The target was thioredoxin, with this sequence: MKVEILGTGCPKCKKTYENAEKAIKELGIEAELVKVYDSIEIAKRGVFETPALAIDGEIKIAGRVPSVEEIKELLGGKK

The starting binder was a nanobody, numbered sequentially along its chain: EVQLVESGGGLVQAGGSLRLSCAASGFTVTAYSETWYRQAPGKEREWVAAIPYNGITFYADSVKGRFTISRDNSKNTVYLQMNSLKPEDTAVYYCNVELKDSNGYVRSYWGQGTQVTVSS

Here is the predicted structure of the unmutated complex.
Amino acid sequence: MKVEILGTGCPKCKKTYENAEKAIKELGIEAELVKVYDSIEIAKRGVFETPALAIDGEIKIAGRVPSVEEIKELLGGKK
Amino acid sequence: EVQLVESGGGLVQAGGSLRLSCAASGFTVTAYSETWYRQAPGKEREWVAAIPYNGITFYADSVKGRFTISRDNSKNTVYLQMNSLKPEDTAVYYCNVELKDSNGYVRSYWGQGTQVTVSS
Repeated sequence: MKVEILGTGCPKCKKTYENAEKAIKELGIEAELVKVYDSIEIAKRGVFETPALAIDGEIKIAGRVPSVEEIKELLGGKK
Repeated sequence: EVQLVESGGGLVQAGGSLRLSCAASGFTVTAYSETWYRQAPGKEREWVAAIPYNGITFYADSVKGRFTISRDNSKNTVYLQMNSLKPEDTAVYYCNVELKDSNGYVRSYWGQGTQVTVSS
């Protein structure tokens, strides 16, 4: 599982990364958490409002900081 | 309800041109991003071109200089002008629209696809 935080390092982007890191830890799953800084790559993904969160290559949230609980729901911690 | 209608595909000789259209309806917000993909038989779907809502265009290296993506916001339609077509451009071409709701969630919608066949 790959979780991408798309953004150029703004405070909201940092908070999103922190929330994603916490969500992964609380679920106890193995996930690769990465930052995508390159503005051209971000734009190619169709993202113009950062921060954005992608899971396995699909953009799930853009333009705001998702809560830890929202990210846990997106990661599929339910059966 | 979001609906995407692709058109403009067909059979064309190598070196020829086609113009694909993706007409979108059923949404009340500006599309966040509109993207063309293609898939040839037995191959994975390939990203071709994108025109995000700000109008800056992006192209795959394989189509740069030959394909042009554009958008007519008054008609809510995106076009893919394909020039200097080659047999390797043969594929089903898909329009993809990403919409962001007021809560920031992103939903992806796809058209049914339009066949482009380039004969040598």

All structures and binding effects described here are computed predictions that only experiments could confirm.

## Variant 1: P52V and N54K

With P52V and N54K in CDR2, the variant scored about level with its parent, the starting design, which was kept. V52 preserved the proline's packing against target F48 and also reached G46. However, K54 gave up the asparagine's contact with F48, and binder S33 lost G46. These gains and losses may have cancelled.

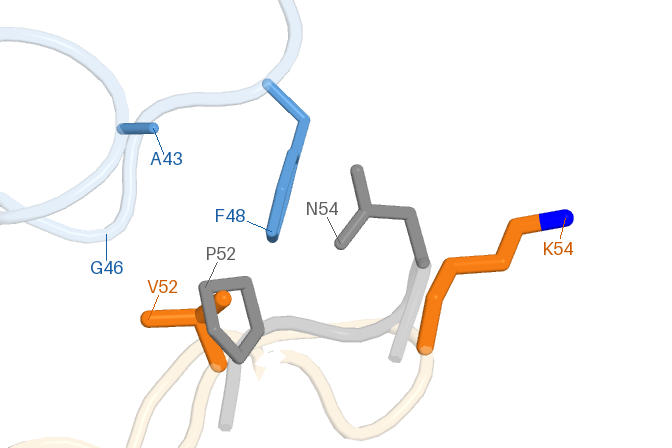
P52V and N54K near target A43, G46 and F48, with old side chains in gray, new ones in orange and target residues in blue. Only one of the repeated predictions is pictured each time, with dashes for its possible hydrogen bonds; the text counts only contacts that most of the models share.

## Variant 2: Y32L and V106Y

Combining Y32L in CDR1 with V106Y in CDR3 gave an inferior score, and no reliable pose emerged. In the parent, Y32 hydrogen-bonded to the backbone of target F48 and E49, which a leucine side chain cannot do. V106 lay against target I59, K60 and I61, where tyrosine may have been too bulky.

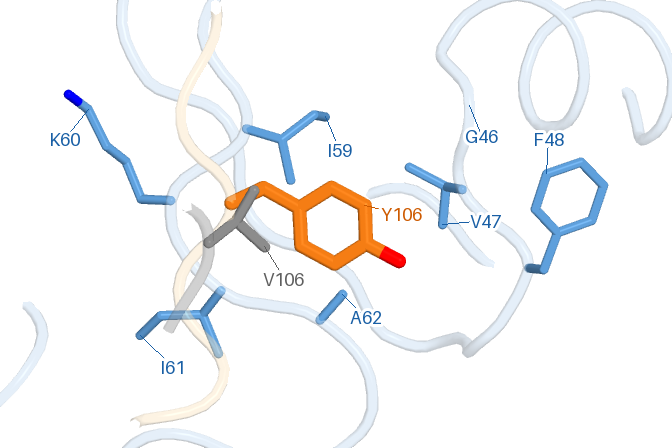
V106Y beside target I59, K60, I61 and A62, with G46 to F48 also drawn.

## Variant 3: G104D and Y105F

The CDR3 pair G104D and Y105F was superior by the score and became the parent. D104 kept the glycine's backbone hydrogen bond to target A62 and added packing and a salt bridge with R64, a plausible source of the gain. F105 lost the tyrosine's hydrogen bond to target E70 but packed against I61, E70 and L74.

Elsewhere, binder Y37 gained a hydrogen bond to the backbone of target K44, binder F58 shifted from A43 and K44 to F48, and binder Y53 left F48.

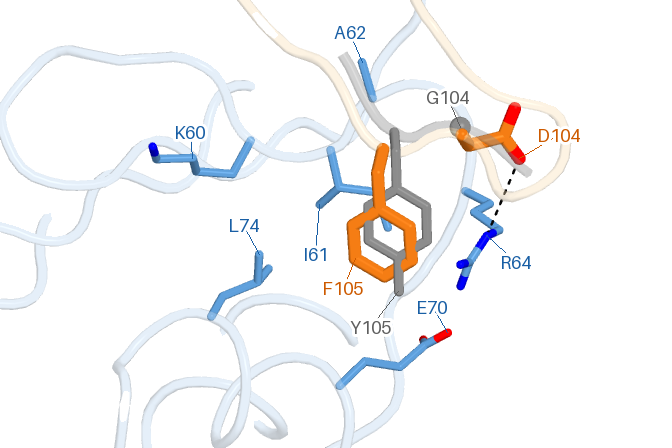
G104D and Y105F among target I61, A62, R64, E70 and L74.

## Variant 4: S33D, A50L and E98R

S33D, A50L and E98R, one in each CDR, together scored inferior to the parent. The complex could not be modelled with confidence. Binder S33 and A50 had both rested against target F48, while E98 only grazed target R45, G46 and I59. A charge or a larger side chain beside the F48 ring may have fitted poorly, but the three effects could not be separated.

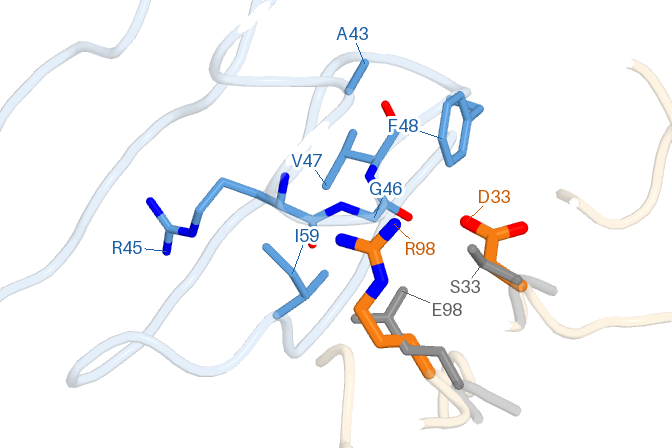
E98R and S33D laid onto the parent's pose, near target R45, G46, F48 and I59.

## Variant 5: F58L, D104T and F105Y

F58L in CDR2, with D104T and F105Y, proved far inferior by the score and yielded no dependable pose. Threonine could not replace the salt bridge from D104 to target R64, and leucine removed an aromatic partner of target F48. F105Y seemed a less likely cause, since it restored the starting residue.

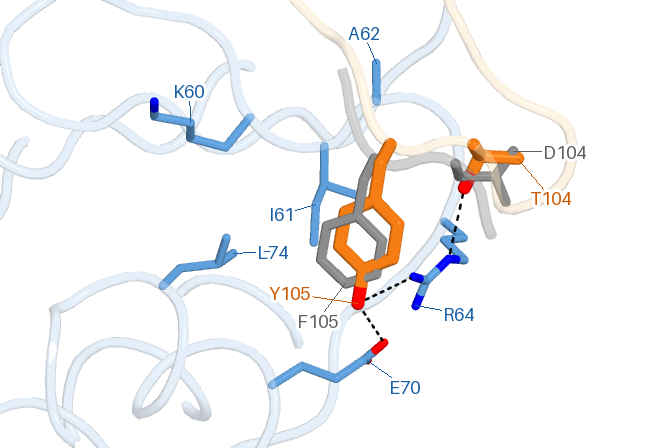
F105Y and D104T near target I61, A62, R64, E70 and L74.

## Variant 6: Y32E, F58L and D104E

The score was far inferior for Y32E, F58L and D104E, and the binder's placement was uncertain. Y32 had bonded to the backbone of target F48 and E49 and packed against E49 and A62, so a glutamate here risked repulsion from E49. The other mutations altered the partners of target F48 and R64 and may have contributed.

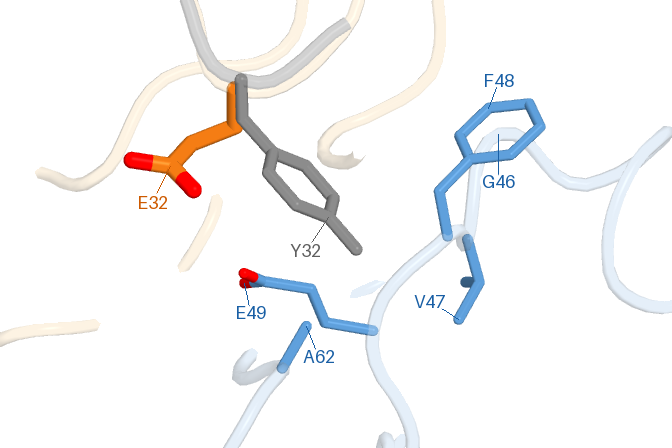
Y32E laid onto the parent's pose, near target F48, E49 and A62.

## Variant 7: F58L and F105S

Pairing F58L with F105S also produced a far inferior score, without a credible pose. Serine is too small and polar to replace the ring that covered target I61, E70 and L74. All three variants carrying F58L had fared badly, which suggested a role for its ring, although F58L was never tested alone.

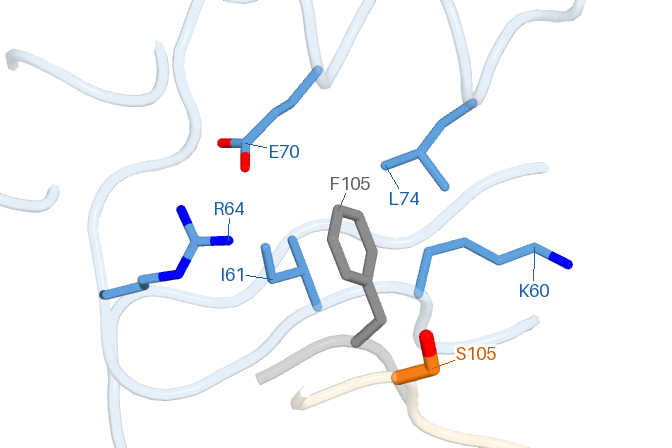
F105S laid onto the parent's pose, facing target I61, E70 and L74.

## Variant 8: E98K and V106I

E98K and V106I, both in CDR3, earned a superior score and were carried forward. Where the glutamate had made only glancing contact, K98 hydrogen-bonded to the backbone of target R45 and packed against G46 and I59. Lysine's amine can donate to a backbone carbonyl, as a carboxylate cannot.

I106 kept the valine's packing on target I59 to I61 and its backbone bond to K60, and with one more carbon it reached A62. Binder Y32 also gained packing on target F48. Either mutation could have supplied the benefit.

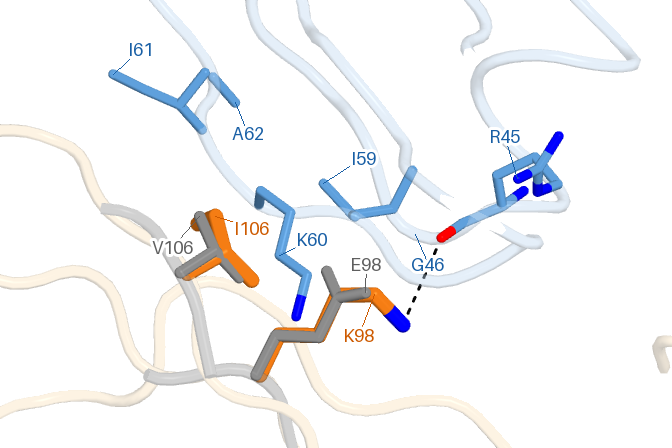
V106I and E98K beside target R45, G46 and I59 to A62.

## Variant 9: F58W and I106W

Introducing two tryptophans, F58W and I106W, left the variant far inferior by the score. No trustworthy pose was found. Binder I106 had sat along the target strand from I59 to A62, close enough to pair backbones with K60, and an indole might have forced the chains apart. W58 might likewise have crowded target F48.

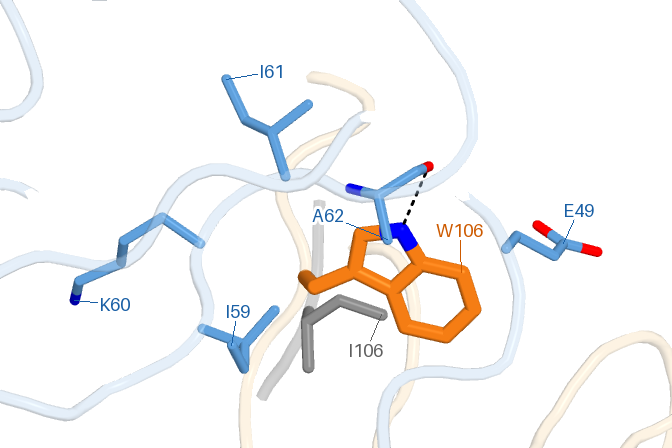
I106W near target E49 and I59 to A62.

## Variant 10: S33L and Y53L

S33L in CDR1 and Y53L in CDR2 scored inferior to the parent. S33 had hydrogen-bonded to the backbone of target G46 and touched F48, whereas L33 merely packed on G46. Y53 had packed against target E49 and hydrogen-bonded to it, but L53 found no lasting partner.

Binder Y32 also lost its hold on E49, and K98 its bond to target R45. Removing the two hydroxyls apparently loosened a wider polar network.

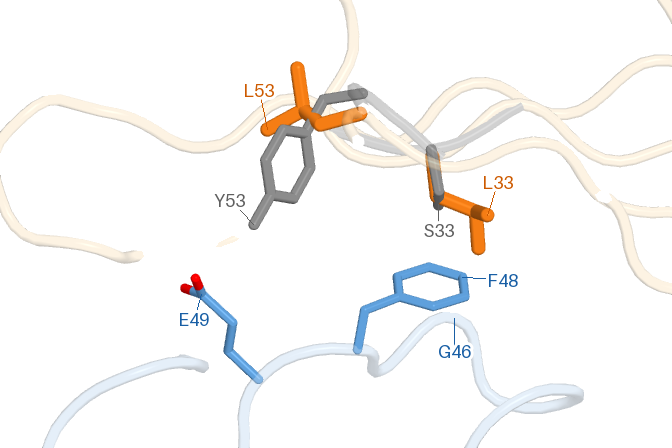
S33L and Y53L around target G46, F48 and E49.

## Variant 11: Y32R and D104E

With Y32R and D104E, the score was again inferior. R32 made no stable contact, forfeiting the tyrosine's bonds and packing at target F48 and E49. E104 retained the backbone bond to target A62 and packed on G63 and R64, but lost the salt bridge and brought its negative charge near E49. Keeping the charge while lengthening the side chain seemed insufficient.

Binder S33 gained packing on target G46, while Y37, K98 and K100 each lost a contact.

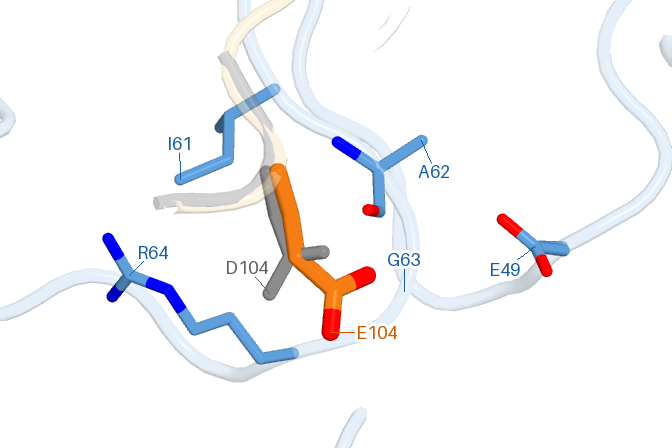
D104E near target E49, A62, G63 and R64.

## Variant 12: S33P, D104T and F105V

The triple mutation S33P, D104T and F105V was far inferior by the score, and its pose was unresolved. Proline lacks the serine's capacity to donate a hydrogen bond to target G46, threonine lacks the charge to pair with R64, and valine probably could not span I61 and L74. Any of these could have mattered.

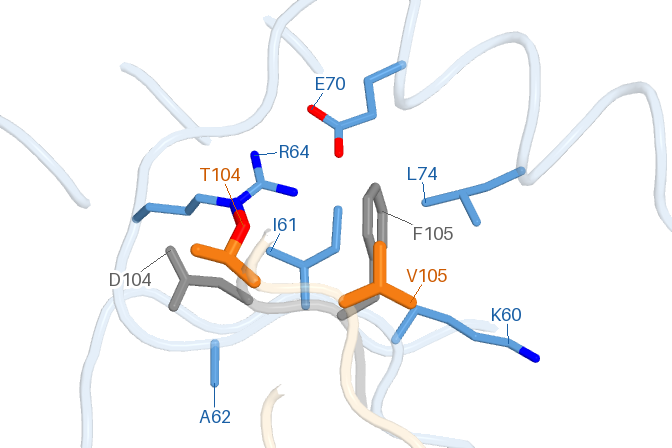
D104T and F105V near target I61, A62, R64, E70 and L74.

## Variant 13: K100A and I106F

A far inferior score followed K100A and I106F in CDR3, with no convincing pose. Alanine removed the lysine that had formed a salt bridge with target E49 and a hydrogen bond to the backbone of A62. Phenylalanine was the third aromatic at binder position 106 to appear in an inferior variant, consistent with limited room beside the target strand.

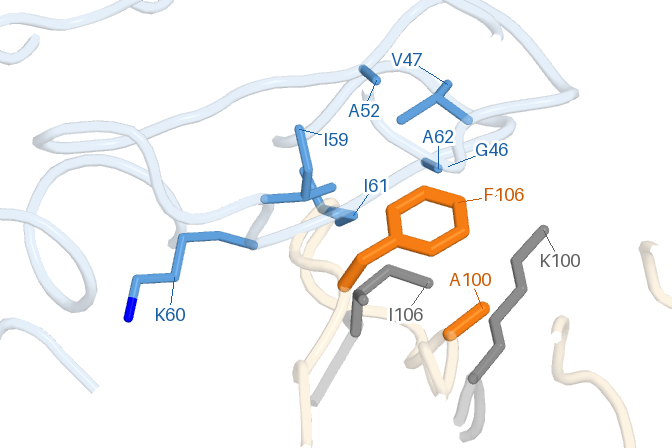
I106F and K100A laid onto the parent's pose, near target G46, V47, A52 and I59 to A62.

## Variant 14: P52N and I106K

For P52N and I106K, the score came out far inferior and the binder could not be placed reliably. P52 had leaned on target F48. I106 had covered a largely nonpolar stretch including target I59, I61 and A62, where a lysine would probably be costly to bury and could be repelled by K60.

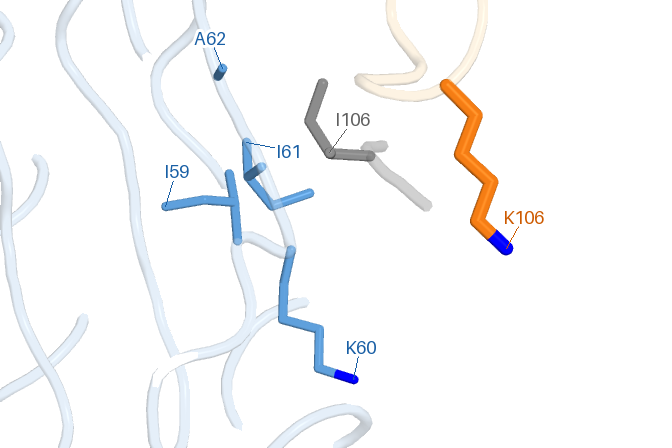
I106K beside target I59, K60, I61 and A62.

## Variant 15: P52S, N103Q and F105Y

P52S, N103Q and F105Y made a variant superior by the score, and it replaced the parent. S52 still touched target F48, so proline was not required there, and Q103 kept the backbone hydrogen bond to target R64. Y105 packed on target I61 and L74 and recovered the hydrogen bond to E70, while binder S33 gained packing on G46.

The restored bond may have helped, though it was not isolated. In hindsight, the gain in variant 3 more likely came from G104D than from Y105F.

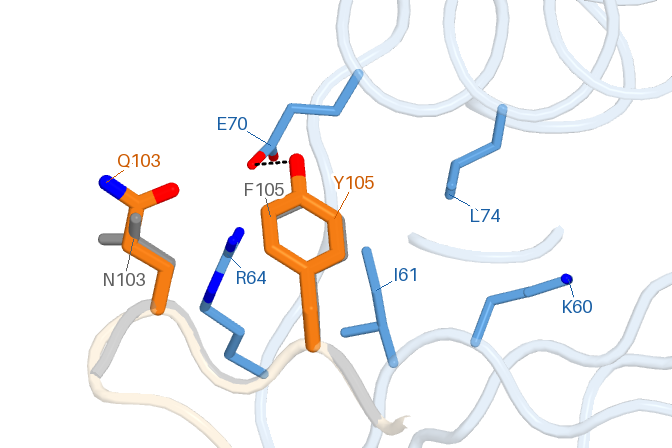
F105Y and N103Q near target I61, R64, E70 and L74.

## Variant 16: Y53S and D104G

Shrinking two side chains through Y53S and D104G gave an inferior score. S53 lost the tyrosine's hydrogen bond and packing with target E49. G104 kept the backbone bond to target A62 but lost both packing and salt bridge with R64, so backbone pairing probably supplied only part of this position's value. Binder K98 also lost its packing on target G46, and K100 its bond to A62.

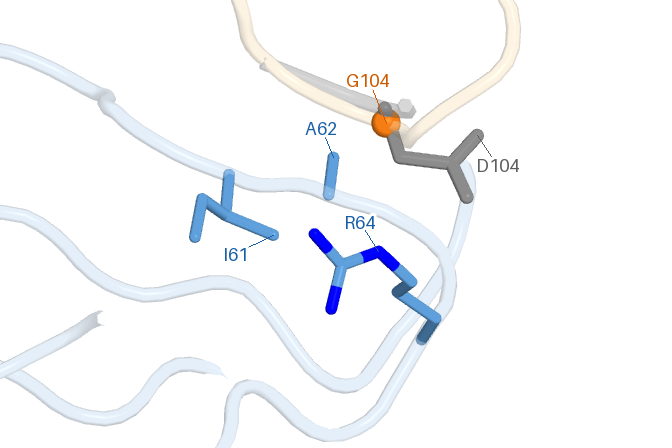
D104G beside target I61, A62 and R64.

## Variant 17: I56R and R107Y

I56R in CDR2 and R107Y in CDR3 were superior by the score and were kept. Neither position touched the target consistently before or after, so the contacts did not explain the gain.

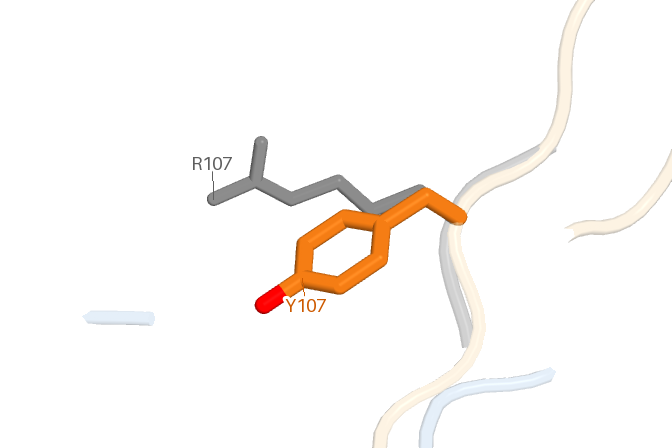
R107Y, with no target residue close enough to be drawn.

## The resulting design

Variant 17 was the best overall, far superior to the start by the score, although its predicted interface was only moderately confident. It carried P52S, I56R, E98K, N103Q, G104D, V106I and R107Y, with position 105 back at tyrosine.

Its sequence was: EVQLVESGGGLVQAGGSLRLSCAASGFTVTAYSETWYRQAPGKEREWVAAISYNGRTFYADSVKGRFTISRDNSKNTVYLQMNSLKPEDTAVYYCNVKLKDSQDYIYSYWGQGTQVTVSS

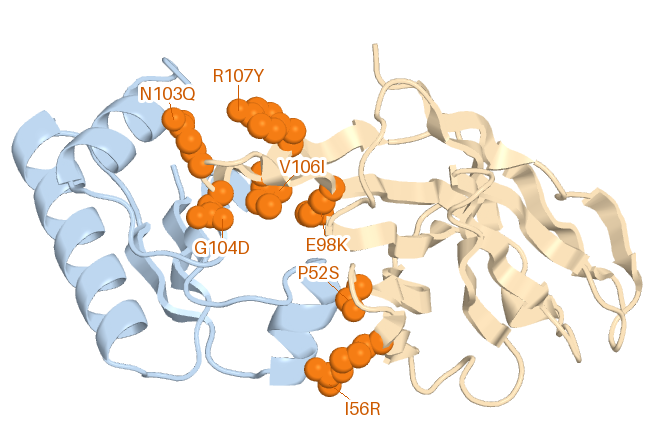
The whole final complex, with the target in pale blue, the binder in pale orange and side chains that differ from the start as orange spheres.

## What the target wanted

Along the target strand, the predictions favored a CDR3 that paired its backbone with K60 and A62. Binder position 106 suited a branched aliphatic residue, with isoleucine in the best design. Position 104 suited aspartate, facing target R64. Position 105 suited an aromatic ring over target I61 and L74, with tyrosine also bonding to E70 and, in the final model, K79.

Around target K44 to E49, the predictions favored hydrogen bonds to the backbone from binder Y32, S33, Y37 and K98. Binder K100 complemented the charge of target E49, Y53 packed beside it, and F58 and a compact residue at 52 rested against target F48.

The predictions disfavored variants with aromatics or lysine at binder position 106, small residues at 105, or replacements for Y32, S33, Y53, F58, K100 or D104. Because mutations always came in groups, these preferences remained inferences about predicted binding.